Researcher: The target is a gas vesicle protein from Pseudomonadota: MSDPVLEVVIKLAENSPEIDIPVTLTVGGLLISGRVISRENYMQENWLTASIEEGIKQALAQIGEDPKPADGHRHYIHLRDVRYFSPGQSPTPSVGTVTCRIALAHVSAFHFGFLSLAEG

The starting binder is an antibody Fv: VH: QVQLQESGGDLVKPGGSLRLSCAASGFTFSIFDMNWVRQAPGKGLEWLSSISYNGKYKNYADSVKGRFTISRDNAKNSLYLQMNSLRAEDTAVYYCARRSLGGTSSSPLEYWGQGTLVTVSS VL: QSALTQPPSASGSPGQSVTISCTGTSSDVDYYNQVSWYQQHPGKAPKLMIYEVSQRPSGVPDRFSGSKSGNTASLTVSGLQAEDEADYFCSSRVGYRRFVFGGGTKLTVL

The predicted pose of the binder on its target:
């Protein structure tokens, strides 16, 4: 189902969240380059999600509850510095990068490192 | 509106200790990563340390690892740097800085305090 | 690993353009938009002028521009004015919460 080497990479990012690992994934005919990061760091890549998580943590603390633990099964891979590559086309976005999360079950292949179209 | 104010800089002898503070206001402190950066007199900027918004993850430059400890108190909107085993080369202006939140590869230090001077001499 | 090299000084006359270089590795400069530029006047804190290699924060004049080519990022100050006389530092994000600075360039307006 999911690649066990890729699952180790995700575990490394979660256990050592200051390490981010460049990969290129094959998903639905796209090549997707990015750096693997933890879910926690991913939620900090967006001001809205960071604010919502803080609000939820404060609400749970007021009623004496902790955030729900993960279910122990990884469903997503989280990436920063993301570009999407289609065969014969320029990468998207053409300027800058995005962050994204990808359903791990939909990754058909991967390799380490970023994909680059041209030398500068 | 966003304000960062360092304090606690002083003259200390080599081998001594000092604790710097940075008071934050005008923003939701608890959702931003924070950093310390120093600048020796007449020299460039040197990144020293970072701490995640929730305090879980702390990073140090090799030059200070093992001697300096970063911490934060989100209830008090305050960032701290505990400096131990001080050396003459630690003489510098020390700045606190807020890392930008979200979405960019650079994730720059977008807001800085005014700095506090630490002098280490006999 | 991550070292950013800047010239120690640069100069230009009012109205001219000056370009300050910042050279690093492919992982620091070429393949990623990780470079930022800071301006520092004497006795003042650094101010963010450019992020993502080429983006300006609100309030930074458009005569400040950034670019990159290969392992070199560049800051260009066009229409040089007396208040542009300052130190300029490039920076790169070298880990999720780690940074490195260049050695700085003192820009003199002649």
């Amino acid at each position: 189902m999911s690649d066990p080497v890729l699952e180790v990479v995700i575990k490394l990012a979660e256990n050592s969240p200051e390490i981010d690992i460049p990969v290129t994934l094959t998903v639905g005919g796209l090549l997707i380059s990015g750096r693997v990061i933890s879910r926690e760091n991913y939620m900090q890549e967006n001001w809205l999600t960071a604010s919502i998580e803080e609000g939820i943590k404060q609400a749970l603390a007021q009623i004496g509850e902790d955030p729900k633990p993960a279910d122990g099964h990884r469903h997503y891979i989280h990436l920063r510095d993301v570009r999407y590559f289609s065969p014969g086309q320029s990468p998207t976005p053409s300027v800058g990068t995005v962050t994204c999360r990808i359903a791990l079950a939909h990754v058909s292949a991967f390799h380490f490192g970023f994909l680059s179209l041209a030398e500068g | 509106q966003v304000q960062l104010q360092e304090s606690g800089g002083d003259l200390v002898k080599p081998g001594g200790s000092l604790r710097l503070s940075c008071a934050a206001s005008g923003f939701t402190f608890s959702i931003f990563d924070m950093n310390w950066v120093r600048q020796a007199p007449g020299k460039g900027l040197e990144w020293l340390s970072s701490i995640s918004y929730n305090g879980k993850y702390k990073n140090y430059a090799d030059s200070v690892k093992g001697r300096f400890t970063i911490s934060r108190d989100n209830a008090k909107n305050s960032l701290y740097l505990q400096m131990n085993s001080l050396r003459a080369e630690d003489t510098a202006v020390y700045y606190c800085a807020r890392r930008s939140l979200g979405g960019t590869s650079s994730s720059p230090l977008e807001y800085w305090g005014q700095g506090t001077l630490v002098t280490v001499s006999s | 690993q991550s070292a950013l090299t800047q010239p120690p000084s640069a100069s230009g006359s009012p109205g001219q353009s000056v370009t300050i270089s910042c050279t690093g590795t492919s992982s620091d400069v070429d393949y990623y938009n990780q470079v930022s530029w800071y301006q520092q006047h004497p006795g003042k804190a650094p101010k963010l002028m450019i992020y993502e290699v080429s983006q300006r924060p609100s309030g930074v004049p458009d005569r400040f521009s950034g670019s990159k080519s290969g392992n070199t990022a560049s800051l260009t100050v066009s229409g040089l004015q007396a208040e542009d006389e300052a130190d300029y530092f490039c920076s790169s994000r070298v880990g999720y919460r780690r940074f490195v600075f260049g050695g700085g360039t003192k820009l003199t307006v002649l």

Where does it sit?

Modeller: Across target helix residues from E40 to E54, strand residue R80, and loops around E18, D81 and T97. All structures and binding outcomes here are computed, not measured. Binder residues carry HC or LC, for heavy or light chain, numbered sequentially along each; unprefixed residues are the target's. Each candidate is compared with the reference, the best design so far.

Researcher: HC Y53, in CDR-H2, hydrogen-bonds to E40 and rests against Q44. Would HC Y53H be an upgrade?

Modeller: More of a wash, by prediction, so the reference stays. Histidine keeps the Q44 contact but loses the E40 bond, which seems dispensable, perhaps because neighbouring residues also hold E40.

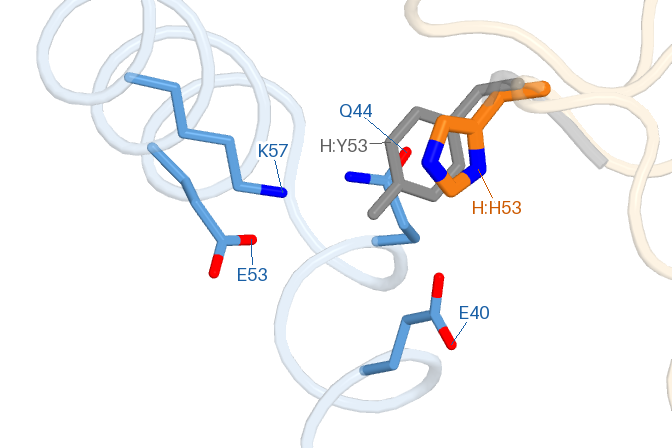
HC Y53H near target E40 and Q44, with the old side chain gray, the new one orange and target residues blue. The close-ups each come from a single predicted structure, whose polar contacts are dashed; some don't hold up in repeat predictions, and the text doesn't count them.

Researcher: LC R93, in CDR-L3, forms a salt bridge with E45 and lies against the like-charged R80. Does LC R93Y bind better or worse?

Modeller: Far worse, as predicted, and the model cannot place the binder reliably. Arginine's pairing with E45 probably outweighs any repulsion from R80.

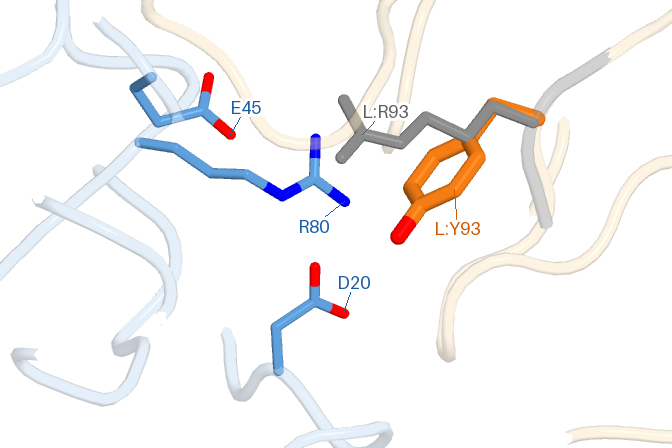
LC R93Y laid onto the earlier pose, near target D20, E45 and R80.

Researcher: Evaluate LC Y96V. This CDR-L3 tyrosine touches E18, I37 and R80, and hydrogen-bonds to E45 and the N41 backbone.

Modeller: A better predicted binder, and the new reference. Valine nestles against E18 and N41 and bonds backbone to backbone with E18, while the LC G95 backbone gains a bond to R80. Less bulk may let the loop settle closer.

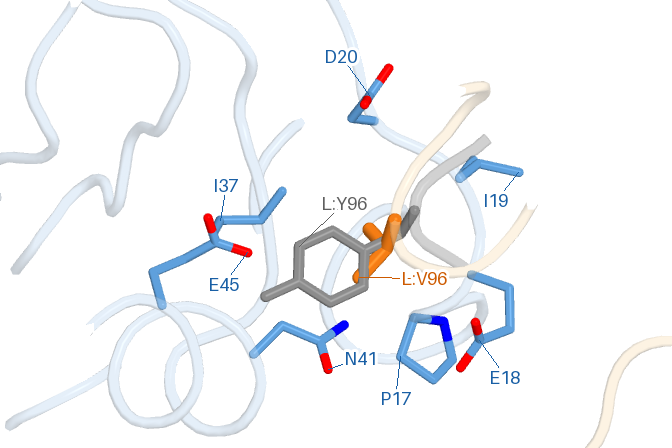
LC Y96V among target E18, I37, N41 and E45.

Researcher: Should I worry about HC F32Y + HC Y53H + LC S54T? HC F32 grazes W47, HC Y53 contacts E40 and Q44, and LC S54 grazes V95.

Modeller: No, binding is predicted to improve, and all three carry forward. HC H53 now hydrogen-bonds to Q44, while the other two remain marginal. That histidine was neutral alone earlier, so no single change earns the credit.

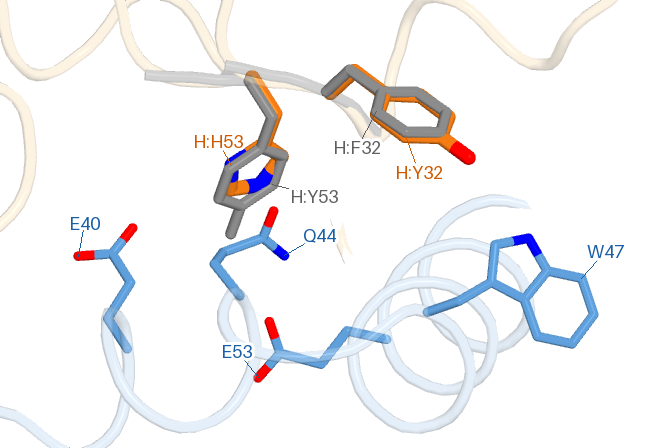
HC Y53H and HC F32Y with target E40, Q44 and W47.

Researcher: HC S30, in CDR-H1, hydrogen-bonds to E54. Does HC S30K hold on more tightly?

Modeller: Seemingly not; its predicted grip is similar, so serine stays. Lysine makes a salt bridge with E54, but the cost of ordering and desolvating a flexible side chain may cancel the gain.

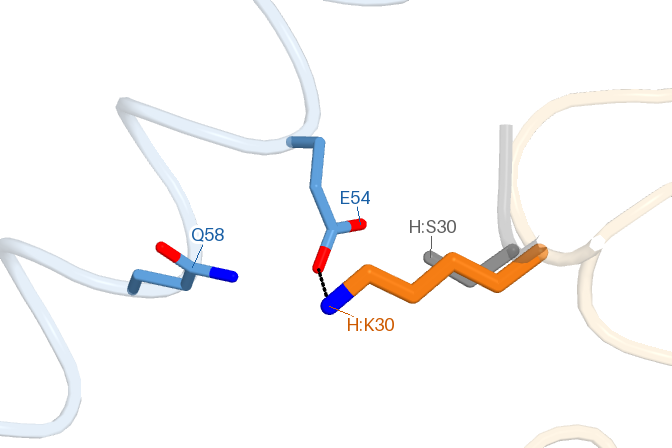
HC S30K beside target E54 and Q58.

Researcher: HC S105, in CDR-H3, hydrogen-bonds to D81 and T97 in the current model. Suppose someone swaps in HC S105I. An upgrade?

Modeller: No, a predicted downgrade. Isoleucine only brushes E45 and T97, and the backbone bonds from HC L101 to W47 and HC G103 to E45 disappear. Its branched bulk probably displaces the loop.

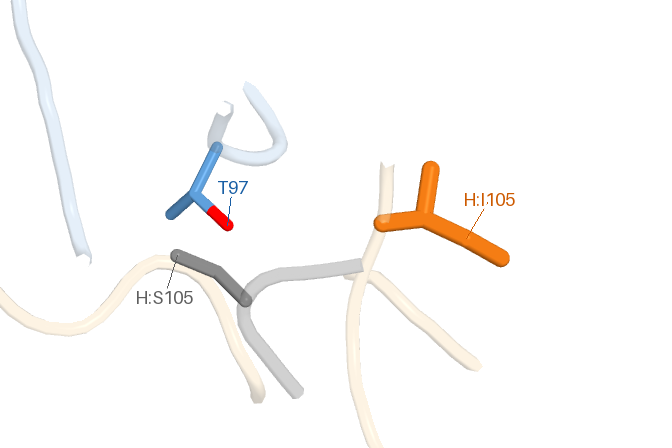
HC S105I near target T97, with the old binder laid onto the new pose.

Researcher: HC D33 has no steady contact, HC L101 lies along Q44, N46, W47 and A50, and LC V96 meets E18 and N41. Is HC D33S + HC L101F + LC V96L better or worse?

Modeller: Predicted binding drops sharply. Phenylalanine still touches W47 but lacks leucine's backbone bond to it, and LC L96 leaves E18 for I37 and R80. HC S33 makes no lasting contact. The larger side chains may unseat both loops, though their effects cannot be separated.

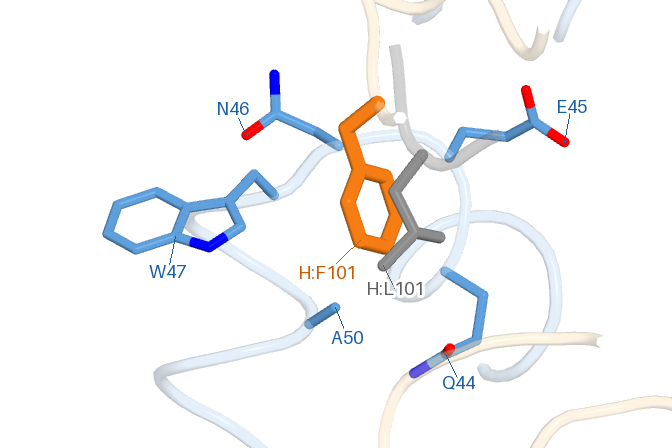
HC L101F against target N46, W47 and A50.

Researcher: Evaluate HC H53R + LC Q34S + LC T54S. The histidine hydrogen-bonds to Q44, the glutamine to R80, and the threonine skims V95.

Modeller: A worse predicted binder. Arginine gains a salt bridge with E53 and a bond to the A50 backbone, but LC S34 loses R80, and LC S54 stays peripheral. Losing the R80 bond could outweigh the additions.

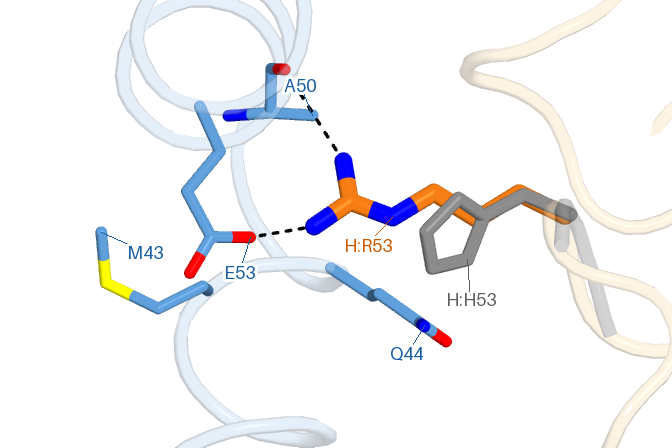
HC H53R with target Q44, A50 and E53.

Researcher: HC S105A removes the hydroxyl from the serine that bonds to D81 and T97. Should I worry?

Modeller: No, it should enhance binding in the model, and it becomes the reference. Alanine fits against D81, its backbone bonds to R80, and LC N33 picks up a bond to D81. Given the isoleucine result, small size seems to matter more here than a hydroxyl.

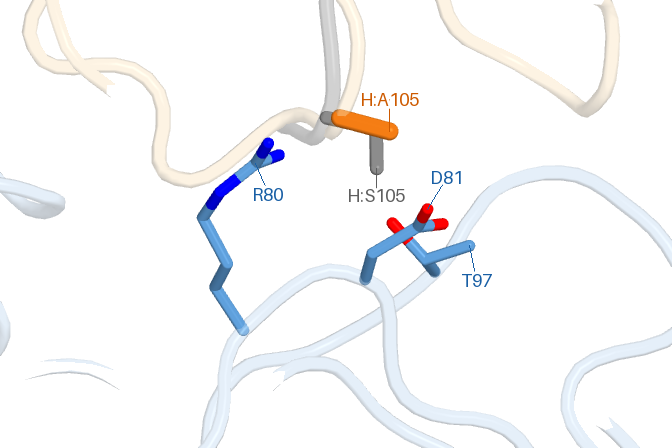
HC S105A beside target R80, D81 and T97.

Researcher: HC G103 bonds to the E45 backbone, LC Y32 has no steady partner, and LC N33 bonds to D81 and touches T97. Does HC G103S + LC Y32F + LC N33I hold tighter?

Modeller: Seemingly not; its predicted grip loosens. Serine loses the E45 bond, isoleucine trades D81 for contact with F114, and phenylalanine stays unengaged. HC L101 and HC A105 also lose their backbone bonds. CDR-H3 may need glycine's flexibility, but this candidate does not isolate that.

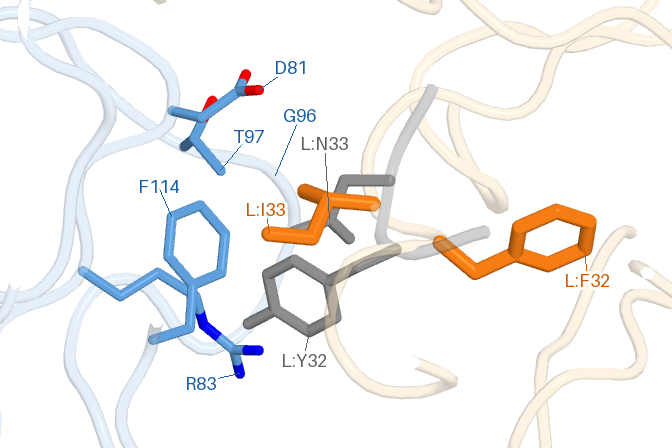
LC N33I and LC Y32F near target D81, T97 and F114.

Researcher: HC L101, HC G103 and LC V96 make backbone bonds to W47, E45 and E18, respectively. Would HC L101F + HC G103D + LC V96D be an upgrade?

Modeller: No, a large predicted downgrade, with no dependable placement of the binder. Both aspartates would sit near target glutamates, so repulsion is plausible, though phenylalanine may contribute.

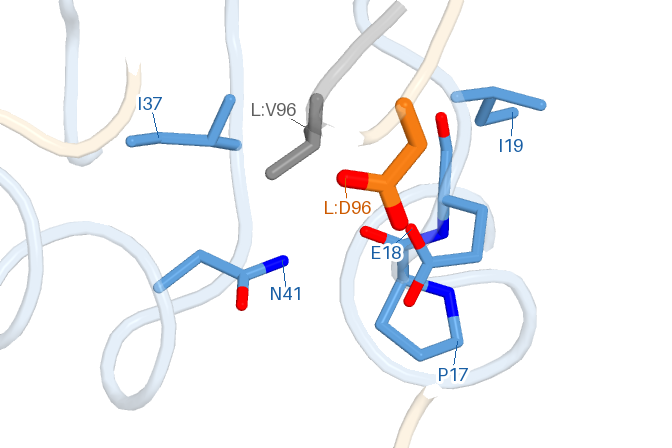
LC V96D laid onto the earlier pose, near target E18, I37 and N41.

Researcher: HC Y32 grazes W47, HC L101 leans on it, and HC T104 brushes E45 and T97. Is HC Y32V + HC L101N + HC T104E better or worse?

Modeller: Much worse, by prediction. Asparagine keeps the W47 contact and backbone bond, valine loses touch, and glutamate skims E45. Bonds to E54 and D81 vanish elsewhere. An acid beside E45 and a polar group against tryptophan could both be costly.

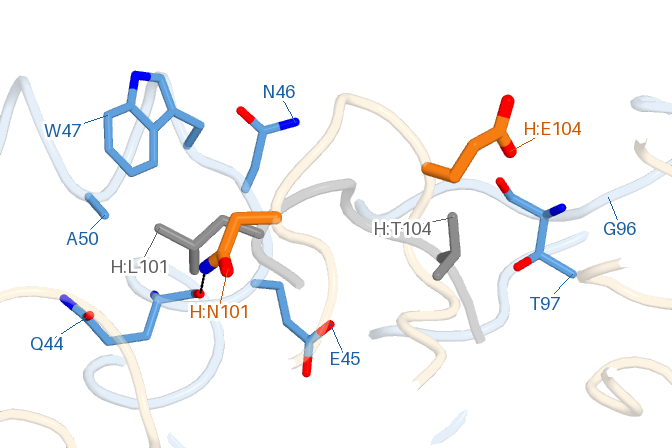
HC L101N and HC T104E with target E45, W47 and T97.

Researcher: Evaluate HC L101I alone, replacing the leucine that rests on W47 and bonds to its backbone.

Modeller: A worse predicted binder. Isoleucine touches N46 and W47, but the backbone bond goes, as does the bond from HC H53 to Q44. Branching next to the backbone probably alters the fit, so greasiness alone seems insufficient.

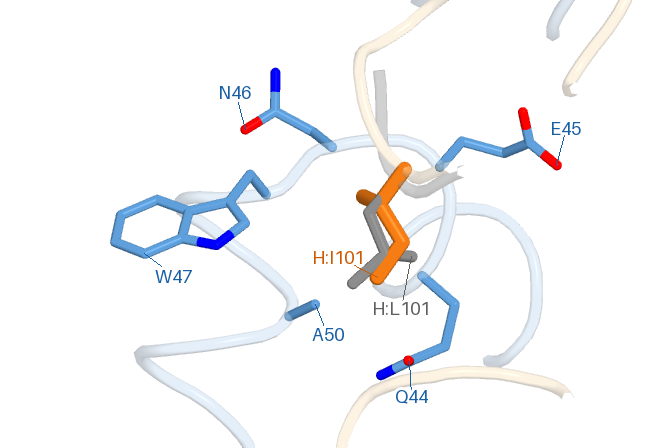
HC L101I beside target Q44, N46 and W47.

Researcher: HC K56 forms a salt bridge with E40, the LC V29 backbone bonds to R35, and LC E52 touches G96. Might HC K56H + LC V29Q + LC E52H wreck binding?

Modeller: Yes, it is predicted to worsen greatly. HC H56 hardly reaches E40, LC Q29 loses R35, and HC R99 loses its salt bridge with E45. LC H52 gains a bond to the T97 backbone, apparently too little to offset the lost charge pairs.

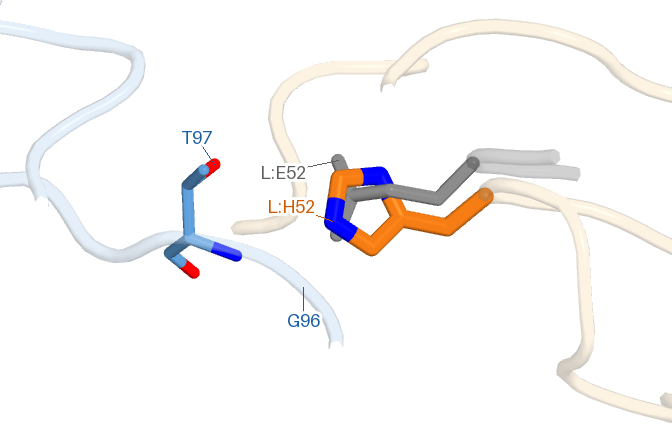
LC E52H next to target G96 and T97.

Researcher: HC Y57, in CDR-H2, lies against P17 and hydrogen-bonds to E40. Does HC Y57G hold on more tightly?

Modeller: Seemingly not; the modelled grip weakens. Glycine only grazes E18, and the salt bridge from HC K56 to E40 goes too. The ring probably both covers the proline and steadies its neighbour.

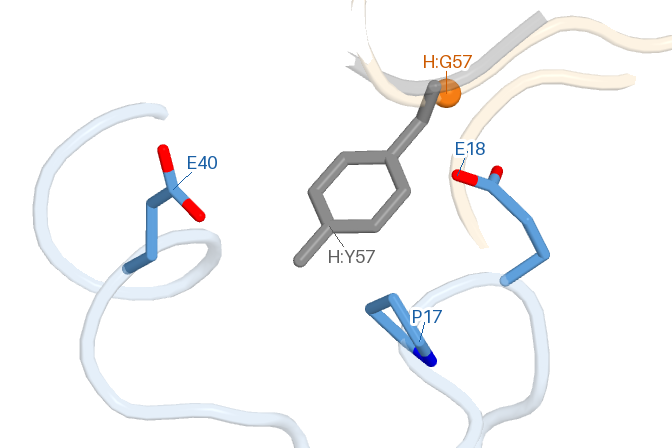
HC Y57G near target P17, E18 and E40.

Researcher: HC I31 touches A50 and E54, HC Y57 holds P17 and E40, and LC R93 pairs with E45. Would HC I31L + HC Y57H + LC R93K be an upgrade?

Modeller: No, a steep predicted downgrade, with the binder's position left uncertain, so contacts cannot explain it. Lysine keeps the charge but may miss arginine's geometry; either other change could also be responsible.

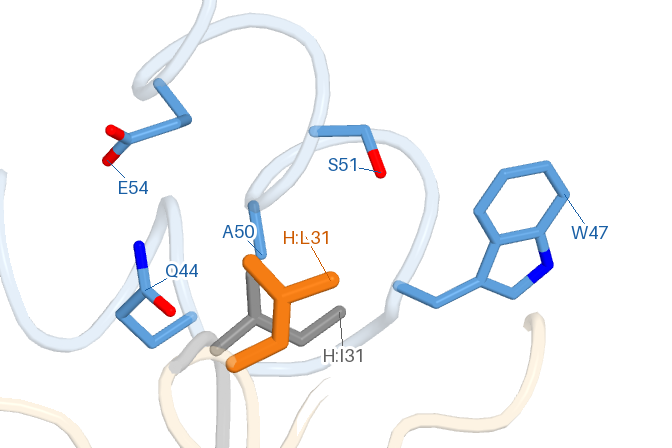
HC I31L near target W47, A50 and E54.

Researcher: Which design comes out best?

Modeller: The one carrying HC F32Y + HC Y53H + HC S105A + LC S54T + LC Y96V. It is predicted to bind far better than the start, with a confidently modelled interface: VH: QVQLQESGGDLVKPGGSLRLSCAASGFTFSIYDMNWVRQAPGKGLEWLSSISHNGKYKNYADSVKGRFTISRDNAKNSLYLQMNSLRAEDTAVYYCARRSLGGTASSPLEYWGQGTLVTVSS VL: QSALTQPPSASGSPGQSVTISCTGTSSDVDYYNQVSWYQQHPGKAPKLMIYEVTQRPSGVPDRFSGSKSGNTASLTVSGLQAEDEADYFCSSRVGVRRFVFGGGTKLTVL

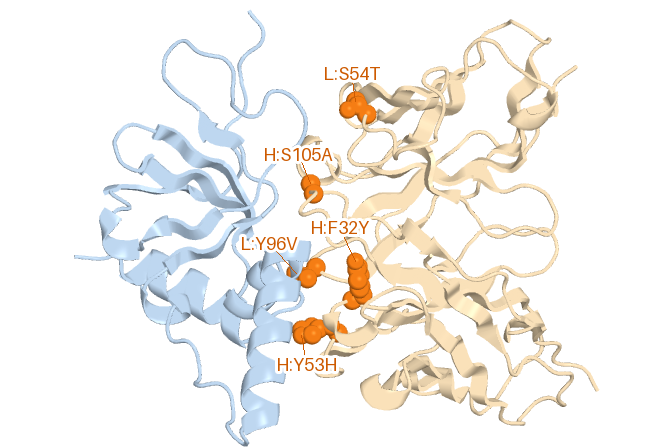
The final complex, target pale blue and binder pale orange, with side chains that differ from the start as orange spheres.

Researcher: What does this target want from a binder?

Modeller: The predictions favor positive partners for its glutamates: LC R93 and HC R99 for E45, HC K56 for E40, and LC R97 for E18. They favor tyrosine at HC 57 against P17, leucine at HC 101 against W47, and polar LC N33 and LC Q34 for D81 and R80. Compact residues suit the close backbone contacts: valine at LC 96, alanine at HC 105 and probably glycine at HC 103. HC 30 accepts serine or lysine, and HC 53 tyrosine or histidine.

They disfavor bulk at HC 105, isoleucine at HC 101, and losing the LC 93 arginine or HC 57 ring. New acids near E18 or E45 also look risky, though that evidence comes only from combined changes.